User: The target is a rhodanese domain-containing protein from Bacteroidota.

Target sequence: METKMLISRKGVAYQVEGIAVPEVLDLLREPVNFFDVREPKDYSLAAVDHPSLQNIPILTLLEKLESFDRNQKYLIVDMDGTLAWKAANMLLYNDFRDVHFIAGGMIQWKNSGQPIKGRLADLLSDCHDGSSCGGCSCGCND

Starting binder: NKYLEAVEKVKEKLKNLVKEAFEEPGKEPDYEEFLEKAKEIIDEVVEEDYGIDDPDDLGNILLDAIGTNAEAVNLVLELVKYIKKQYKKKKSQ

Computed backbone of the complex, before any changes:
């Protein structure tokens, strides 16, 4: 199914498209508001490891929408792109002009060889072959 | 588990509302009717003590129930504001 053009609150056509990791890296070379929109408990387990990243849960983003500059650049991430798409759509609908999200989320970021942080980041490194750890937080005793 | 049953009940009501409002062929969407009915569900949850005491929990249930329906997602801001308003009103009583 083709992506449909959507219409913002002020009547401007937009599309919500994710960008691939190479384009993400290019975008991150310049000033950008880089938001992970997941709840803090999920964010703390594993997240993109980048100094510009901030955890702004989607409901907080919506509550504080008017405090953000609509003319700045925004890059949104979540685990797999689904929540990030919703956040990006809400911003674009409300006439933010430069909004992107990471296609495939943090999962695609990691699979492209980019760094992650958090409690599970270390465990994923230790579970490189998949046999040494299956939930190390509670008793990985192999 | 009564809490999880309550969450699924609310989610299903909202999913059905989204389908009725935006996904029925040949029906013109009525955004005000959707908002009115969604607010009725929110009022029911808040007033009848479903055990969903945190407005953020109800907001996340709403977001999950809407999925990727673009028309419904664009109305979430108004509904999240309404959720916050209704929980404040209940707390002040």
């Amino acid at each position: 199914m083709e992506t449909k053009m959507l219409i913002s609150r002020k009547g401007v056509a937009y599309q919500v498209e994710g960008i691939a990791v190479p384009e993400v890296l290019d975008l991150l070379r310049e000033p950008v508001n880089f938001f992970d929109v997941r709840e803090p408990k999920d964010y703390s387990l594993a997240a993109v490891d980048h100094p510009s990243l901030q955890n702004i849960p989607i409901l907080t983003l919506l509550e504080k929408l008017e405090s953000f500059d609509r003319n700045q650049k925004y890059l949104i991430v979540d685990m797999d792109g689904t929540l990030a798409w919703k956040a990006a759509n809400m911003l674009l609908y409300n006439d933010f002009r430069d909004v992107h999200f990471i296609a495939g989320g943090m999962i695609q970021w990691k699979n492209s060889g980019q760094p992650i942080k958090g409690r599970l980041a270390d465990l994923l490194s230790d579970c490189h072959d998949g046999s040494s750890c299956g939930g190390c937080s509670c008793g990985c005793n192999d | 588990n009564k809490y999880l049953e309550a969450v699924e009940k609310v989610k299903e009501k909202l999913k059905n509302l989204v389908k009725e409002a935006f996904e029925e062929p040949g029906k013109e969407p009525d955004y005000e009717e959707f908002l009115e009915k969604a607010k009725e569900i929110i009022d029911e949850v808040v007033e009848e003590d479903y055990g969903i005491d945190d407005p953020d929990d109800l907001g996340n249930i709403l977001l999950d129930a809407i999925g990727t329906n673009a028309e419904a997602v664009n109305l979430v801001l108004e509904l999240v504001k309404y959720i916050k308003k209704q929980y404040k009103k209940k707390k002040s009583q």

Model: All structures and binding changes here are computed predictions, not measurements.

User: Binder Gly67, in a loop, grazes target Lys86. Would Gly67→Gln disrupt binding?

Model: Yes, predicted binding weakens, so Gly67 stays. Glutamine still only grazes target Lys86, and the loop may need glycine's backbone flexibility.

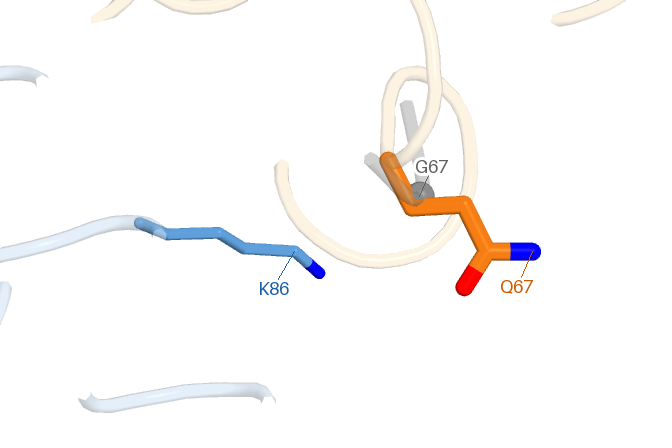
Gly67→Gln beside target Lys86, with the old residue gray, the new one orange and target residues blue. Throughout, dashed lines are the polar contacts of just the one model drawn; some don't hold up in repeat predictions, and the text doesn't count them.

User: In binder helix 3, Gly59 brushes target Leu59; in helix 4, Val76 rests on target Met90 and Val80 on target Leu59. True or false: Gly59→Ala/Val76→Phe/Val80→Ala would favor binding.

Model: True, by prediction, and this becomes the baseline. Ala59 packs against target Leu59, Phe76 spans target Leu59, Leu62 and Met90, and Ala80 has no lasting contact. Binder Glu71 also gains a salt bridge to target Lys4. Fuller coverage of the hydrophobic patch probably helps, though no single mutation can claim the credit.

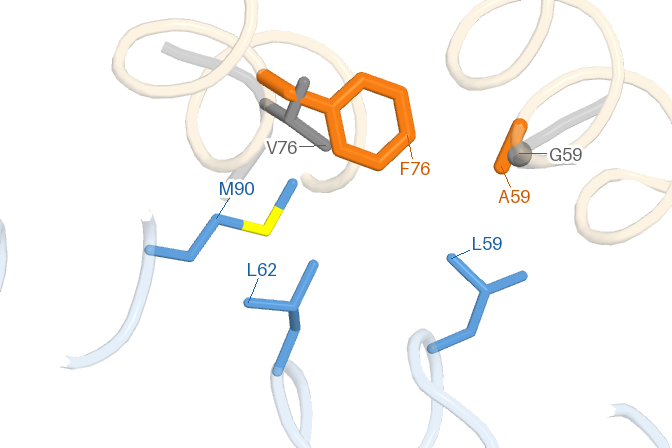
Val76→Phe and Gly59→Ala with target Leu59, Leu62 and Met90.

User: Binder Glu71, in helix 4, now pairs with target Lys4. Give me a call on Glu71→Leu: keep, cut, or indifferent?

Model: Cut; modelled binding worsens. Leucine makes no stable contact, and binder Asn60 slips off target Leu59. Losing the charge pair is the likely cost.

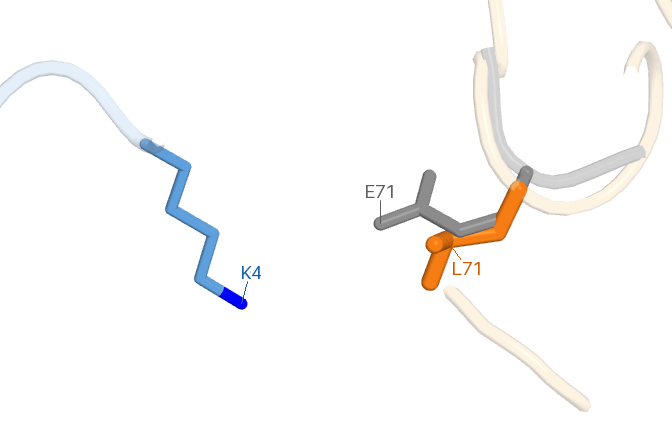
Glu71→Leu with target Lys4.

User: Binder Lys84, also in helix 4, forms a salt bridge with target Glu63. What does Lys84→Asn do to affinity?

Model: It lowers predicted affinity sharply, so Lys84 stays. Asparagine loses touch with the target, presumably being too short to reach the glutamate and lacking the charge to attract it.

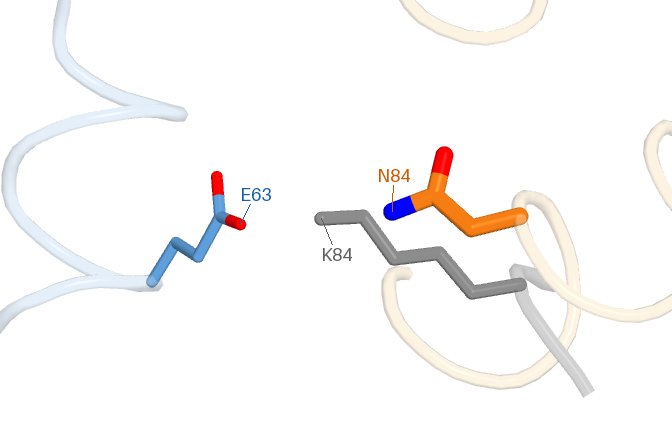
Lys84→Asn with target Glu63.

User: Binder Val73, in helix 4, sits against target Trp85, Lys86, Asn89 and Met90. I'm curious whether Val73→Ile holds the target more firmly than the baseline.

Model: No, less firmly in the prediction, so it is dropped. Isoleucine keeps those contacts except Asn89, but the binder loses Glu71's salt bridge and Gly67's backbone hydrogen bond to target Lys86. The extra carbon may nudge a snug interface apart.

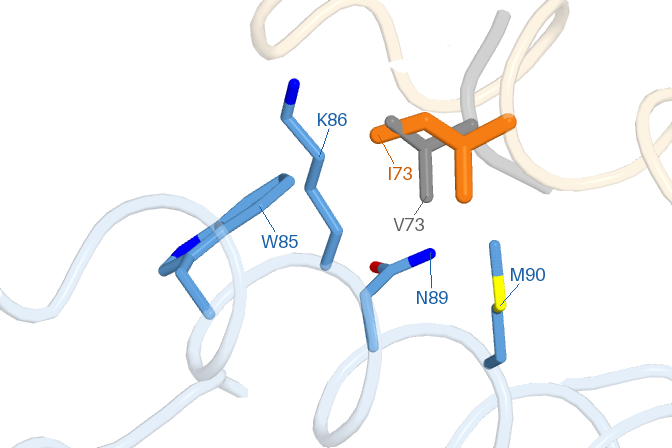
Val73→Ile among target Trp85, Lys86, Asn89 and Met90.

User: Binder Asn74 hydrogen-bonds to target Tyr14 and Asn89 and leans on target Tyr93. Binder Phe76 covers the hydrophobic patch, and binder Glu78 skims target Arg9. Would Asn74→Asp/Phe76→His/Glu78→Ala disrupt binding?

Model: Yes, predicted binding falls steeply, and the baseline stands. The binder cannot be placed reliably, so its contacts are unknown. Aspartate removes a hydrogen-bond donor and histidine brings polarity to a greasy patch; either might hurt, but the mutations cannot be separated.

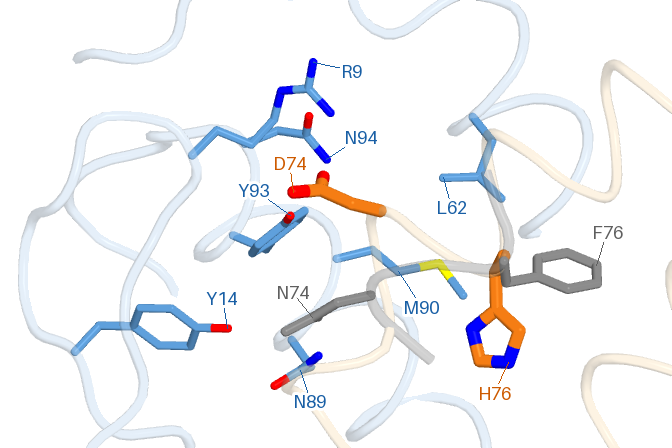
Asn74→Asp and Phe76→His, overlaid on the baseline pose, near target Tyr14, Leu62, Asn89, Met90 and Tyr93.

User: Binder Leu14, in helix 1, and Glu24, in a loop, have no regular target contact, while Ala59 meets target Leu59. True or false: Leu14→Ile/Glu24→Gly/Ala59→Gly would favor binding.

Model: False; predicted binding is about the same, and the baseline is retained. Binder Ile14 and Gly24 stay out of contact, Gly59 only brushes target Leu59, and binder Asn60 gains a hydrogen bond to target Glu39. Alanine's methyl seems dispensable, unless the other changes offset its loss.

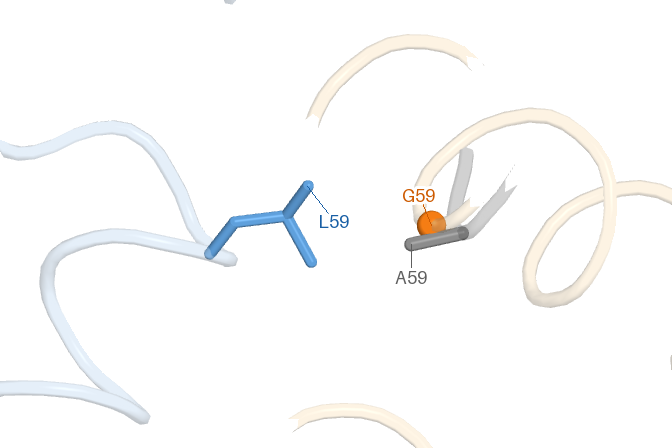
Ala59→Gly with target Leu59.

User: Back to binder Asn74, which touches target Tyr14, Asn89 and Tyr93. Keep, cut, or indifferent on Asn74→His?

Model: Cut; computed binding declines. Histidine keeps the hydrogen bonds and the packing, while binder Val73 loses target Lys86. The ring may fit less comfortably, but the contacts explain little.

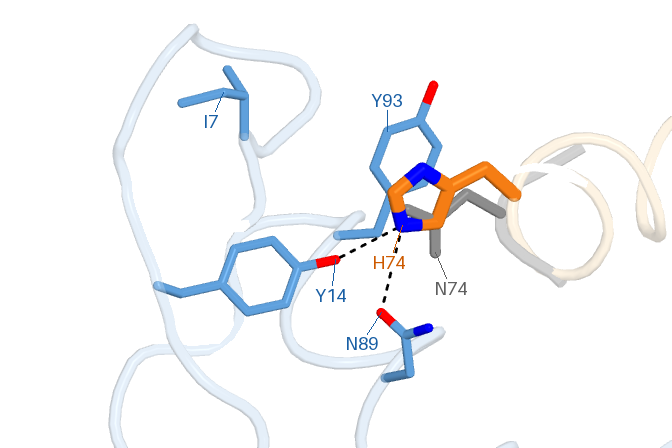
Asn74→His with target Ile7, Tyr14, Asn89 and Tyr93.

User: Binder Leu63, in helix 3, nestles against target Ile58 and Lys86, with a backbone hydrogen bond to the latter. What does Leu63→Phe do to affinity?

Model: Predicted affinity drops a long way, so Leu63 stays. Phenylalanine keeps those contacts and adds target Met90, but binder Phe76 loses target Leu59. The rigid ring probably crowds a site better shaped for leucine.

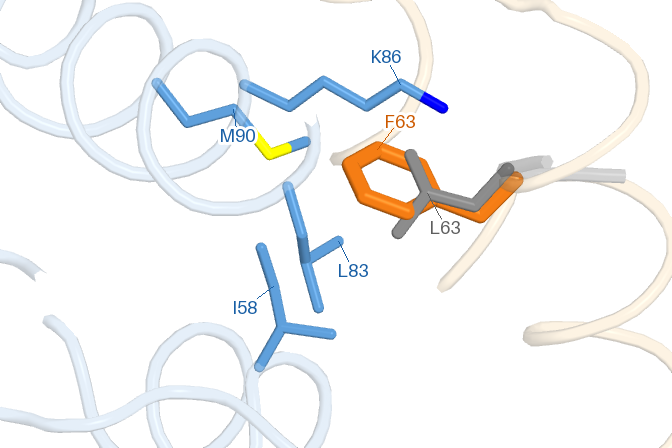
Leu63→Phe with target Ile58, Leu83, Lys86 and Met90.

User: Binder Ala59 lies against target Leu59. Does Ala59→Ile leave the target bound more firmly?

Model: No, far less firmly in the model, so it is discarded. Isoleucine still touches target Leu59, but binder Asp56 and Asn60 lose that residue, and binder Leu63 loses target Ile58. With glycine and alanine both tolerated, a bulky branched side chain likely wedges helix 3 away.

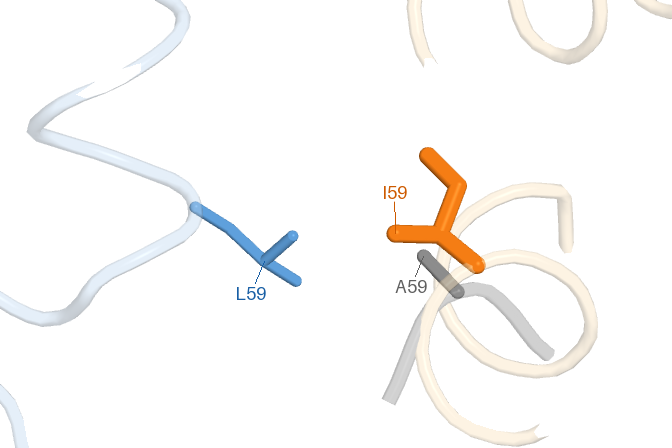
Ala59→Ile with target Leu59.

User: Next door, binder Asn60 also contacts target Leu59. Would Asn60→Leu disrupt binding?

Model: No, it enhances predicted binding and joins the baseline. Leucine packs on target Leu59 and Glu39, and binder Leu63 now reaches target Met90. A nonpolar side chain probably suits the neighboring target leucine better than an amide does.

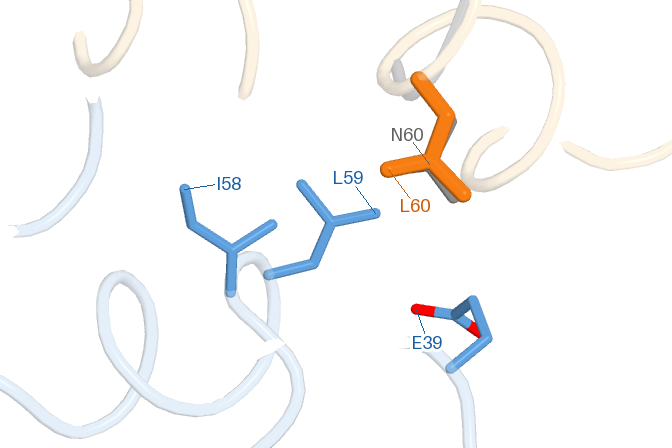
Asn60→Leu with target Glu39, Ile58 and Leu59.

User: Binder Ala59 touches target Leu59, binder Asp64 grazes target Lys86, and binder Val73 contacts target Lys86, Asn89 and Met90. True or false: Ala59→Val/Asp64→Glu/Val73→Leu would favor binding.

Model: False; it is predicted to disfavor binding strongly, and none is kept. Val59 and Glu64 keep the old contacts, and Leu73 adds target Trp85. However, binder Leu63 loses target Met90, and Gly67's hydrogen bond goes. Crowding would fit the isoleucine results at binder positions 59 and 73, though the blame cannot be divided.

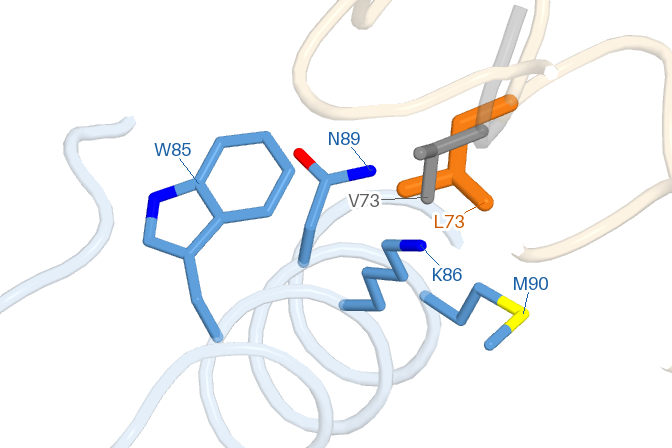
Val73→Leu with target Trp85, Lys86, Asn89 and Met90.

User: Binder Leu63 now packs against target Ile58, Lys86 and Met90. What's your call on Leu63→Arg?

Model: Cut; predicted binding is much worse, with no trustworthy placement of the binder. Arginine would bring positive charge into a largely nonpolar site beside target Lys86. Together with the phenylalanine result, this suggests that both shape and polarity matter here.

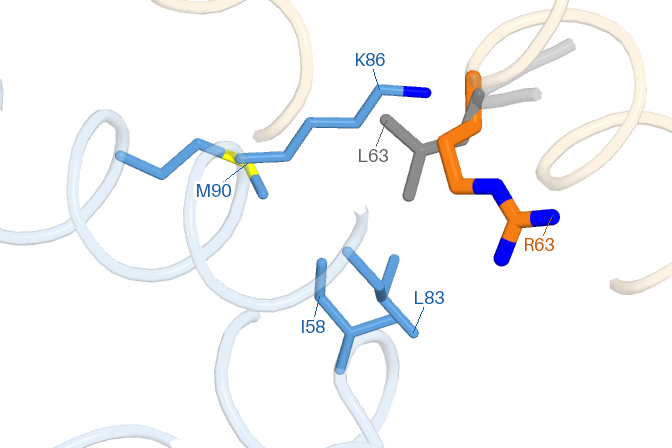
Leu63→Arg with target Ile58, Leu83, Lys86 and Met90.

User: Binder Thr68, in a loop, skims target Trp85. Binder Val73 meets target Lys86, Asn89 and Met90, and Phe76 covers target Leu59, Leu62 and Met90. What does Thr68→Val/Val73→Trp/Phe76→Ile do to affinity?

Model: It greatly lowers expected affinity, so the baseline holds. The pose is too uncertain to assign contacts. Tryptophan may overfill a site where even isoleucine hurts, and losing the phenylalanine ring could contribute, but neither is tested alone.

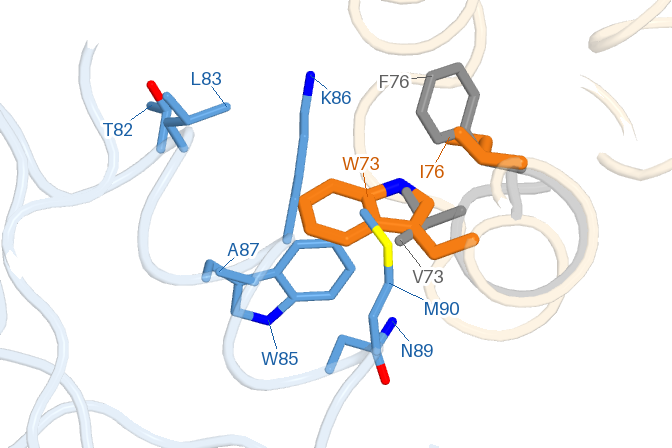
Val73→Trp and Phe76→Ile, overlaid on the baseline pose, near target Trp85, Lys86, Asn89 and Met90.

User: Binder Leu77, in helix 4, rests on target Leu62. I wonder whether Leu77→Ala gives a firmer hold.

Model: Yes, firmer by prediction, making this the baseline. Alanine still reaches target Leu62, and binder Thr68 now packs against target Trp85. Less bulk may let the helix settle more comfortably.

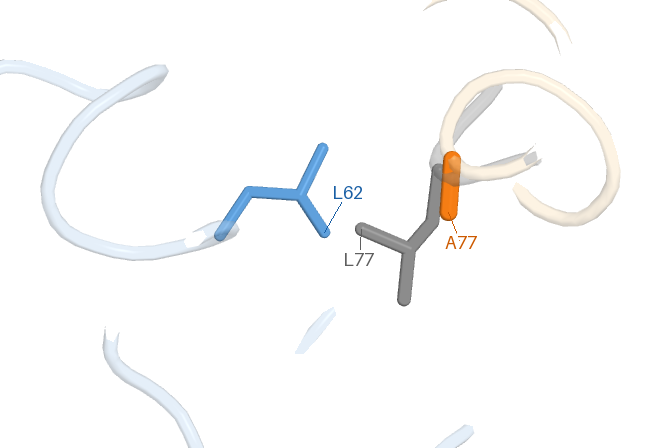
Leu77→Ala with target Leu62.

User: Binder Glu12, in helix 1, makes no persistent target contact. Would Glu12→Lys disrupt binding?

Model: No, predicted binding looks undisturbed, and the baseline keeps Glu12. Lysine makes no contact either, so the charge reversal is probably too remote to matter.

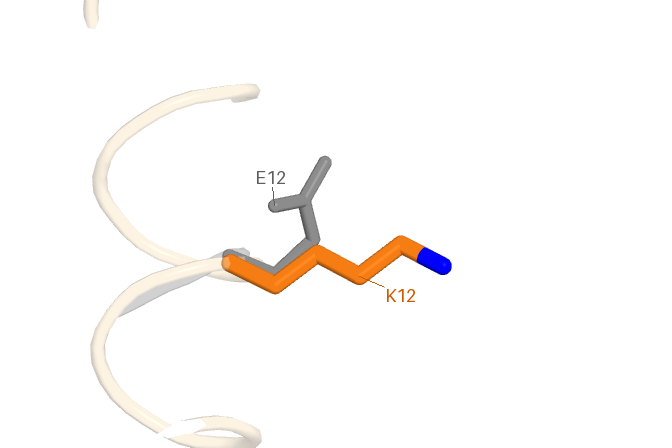
Glu12→Lys, with no target residue near enough to draw.

User: Which candidate is best overall, and what does this target want?

Model: The best carries Gly59→Ala/Asn60→Leu/Val76→Phe/Leu77→Ala/Val80→Ala. It is predicted to bind far better than the starting design, with a confidently modelled interface.

Final binder: NKYLEAVEKVKEKLKNLVKEAFEEPGKEPDYEEFLEKAKEIIDEVVEEDYGIDDPDDLALILLDAIGTNAEAVNLFAELAKYIKKQYKKKKSQ

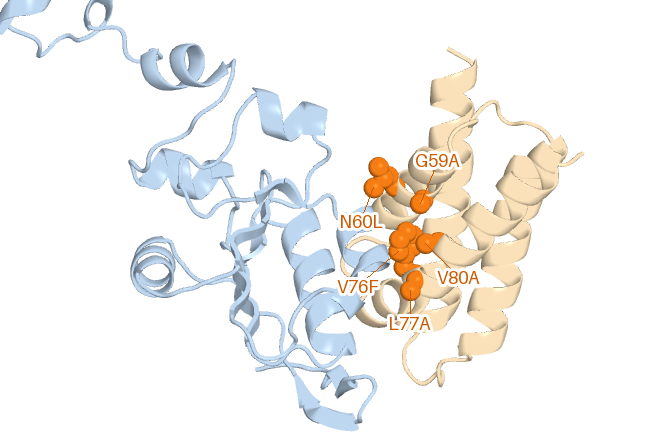
The final complex, with the target pale blue, the binder pale orange and side chains that differ from the start as orange spheres.

The predictions favor a close-fitting nonpolar core from binder helices 3 and 4, laid over target Ile58, Leu59, Leu62 and Met90. That means leucines at binder positions 60 and 63 and probably phenylalanine at 76, although its contribution is never isolated. Around them, smaller side chains do best: alanine or glycine at 59, valine at 73 and alanine at 77, with glycine in the loop at 67.

At the edges, the predictions favor matched polar partners: binder Lys84 for target Glu63, binder Glu71 for target Lys4, and binder Asn74 for target Asn89 and Tyr93. They argue against removing either salt bridge, putting a ring or positive charge at binder position 63, or adding bulk at 59 and 73. A larger side chain can keep its own contacts while costing its neighbors theirs.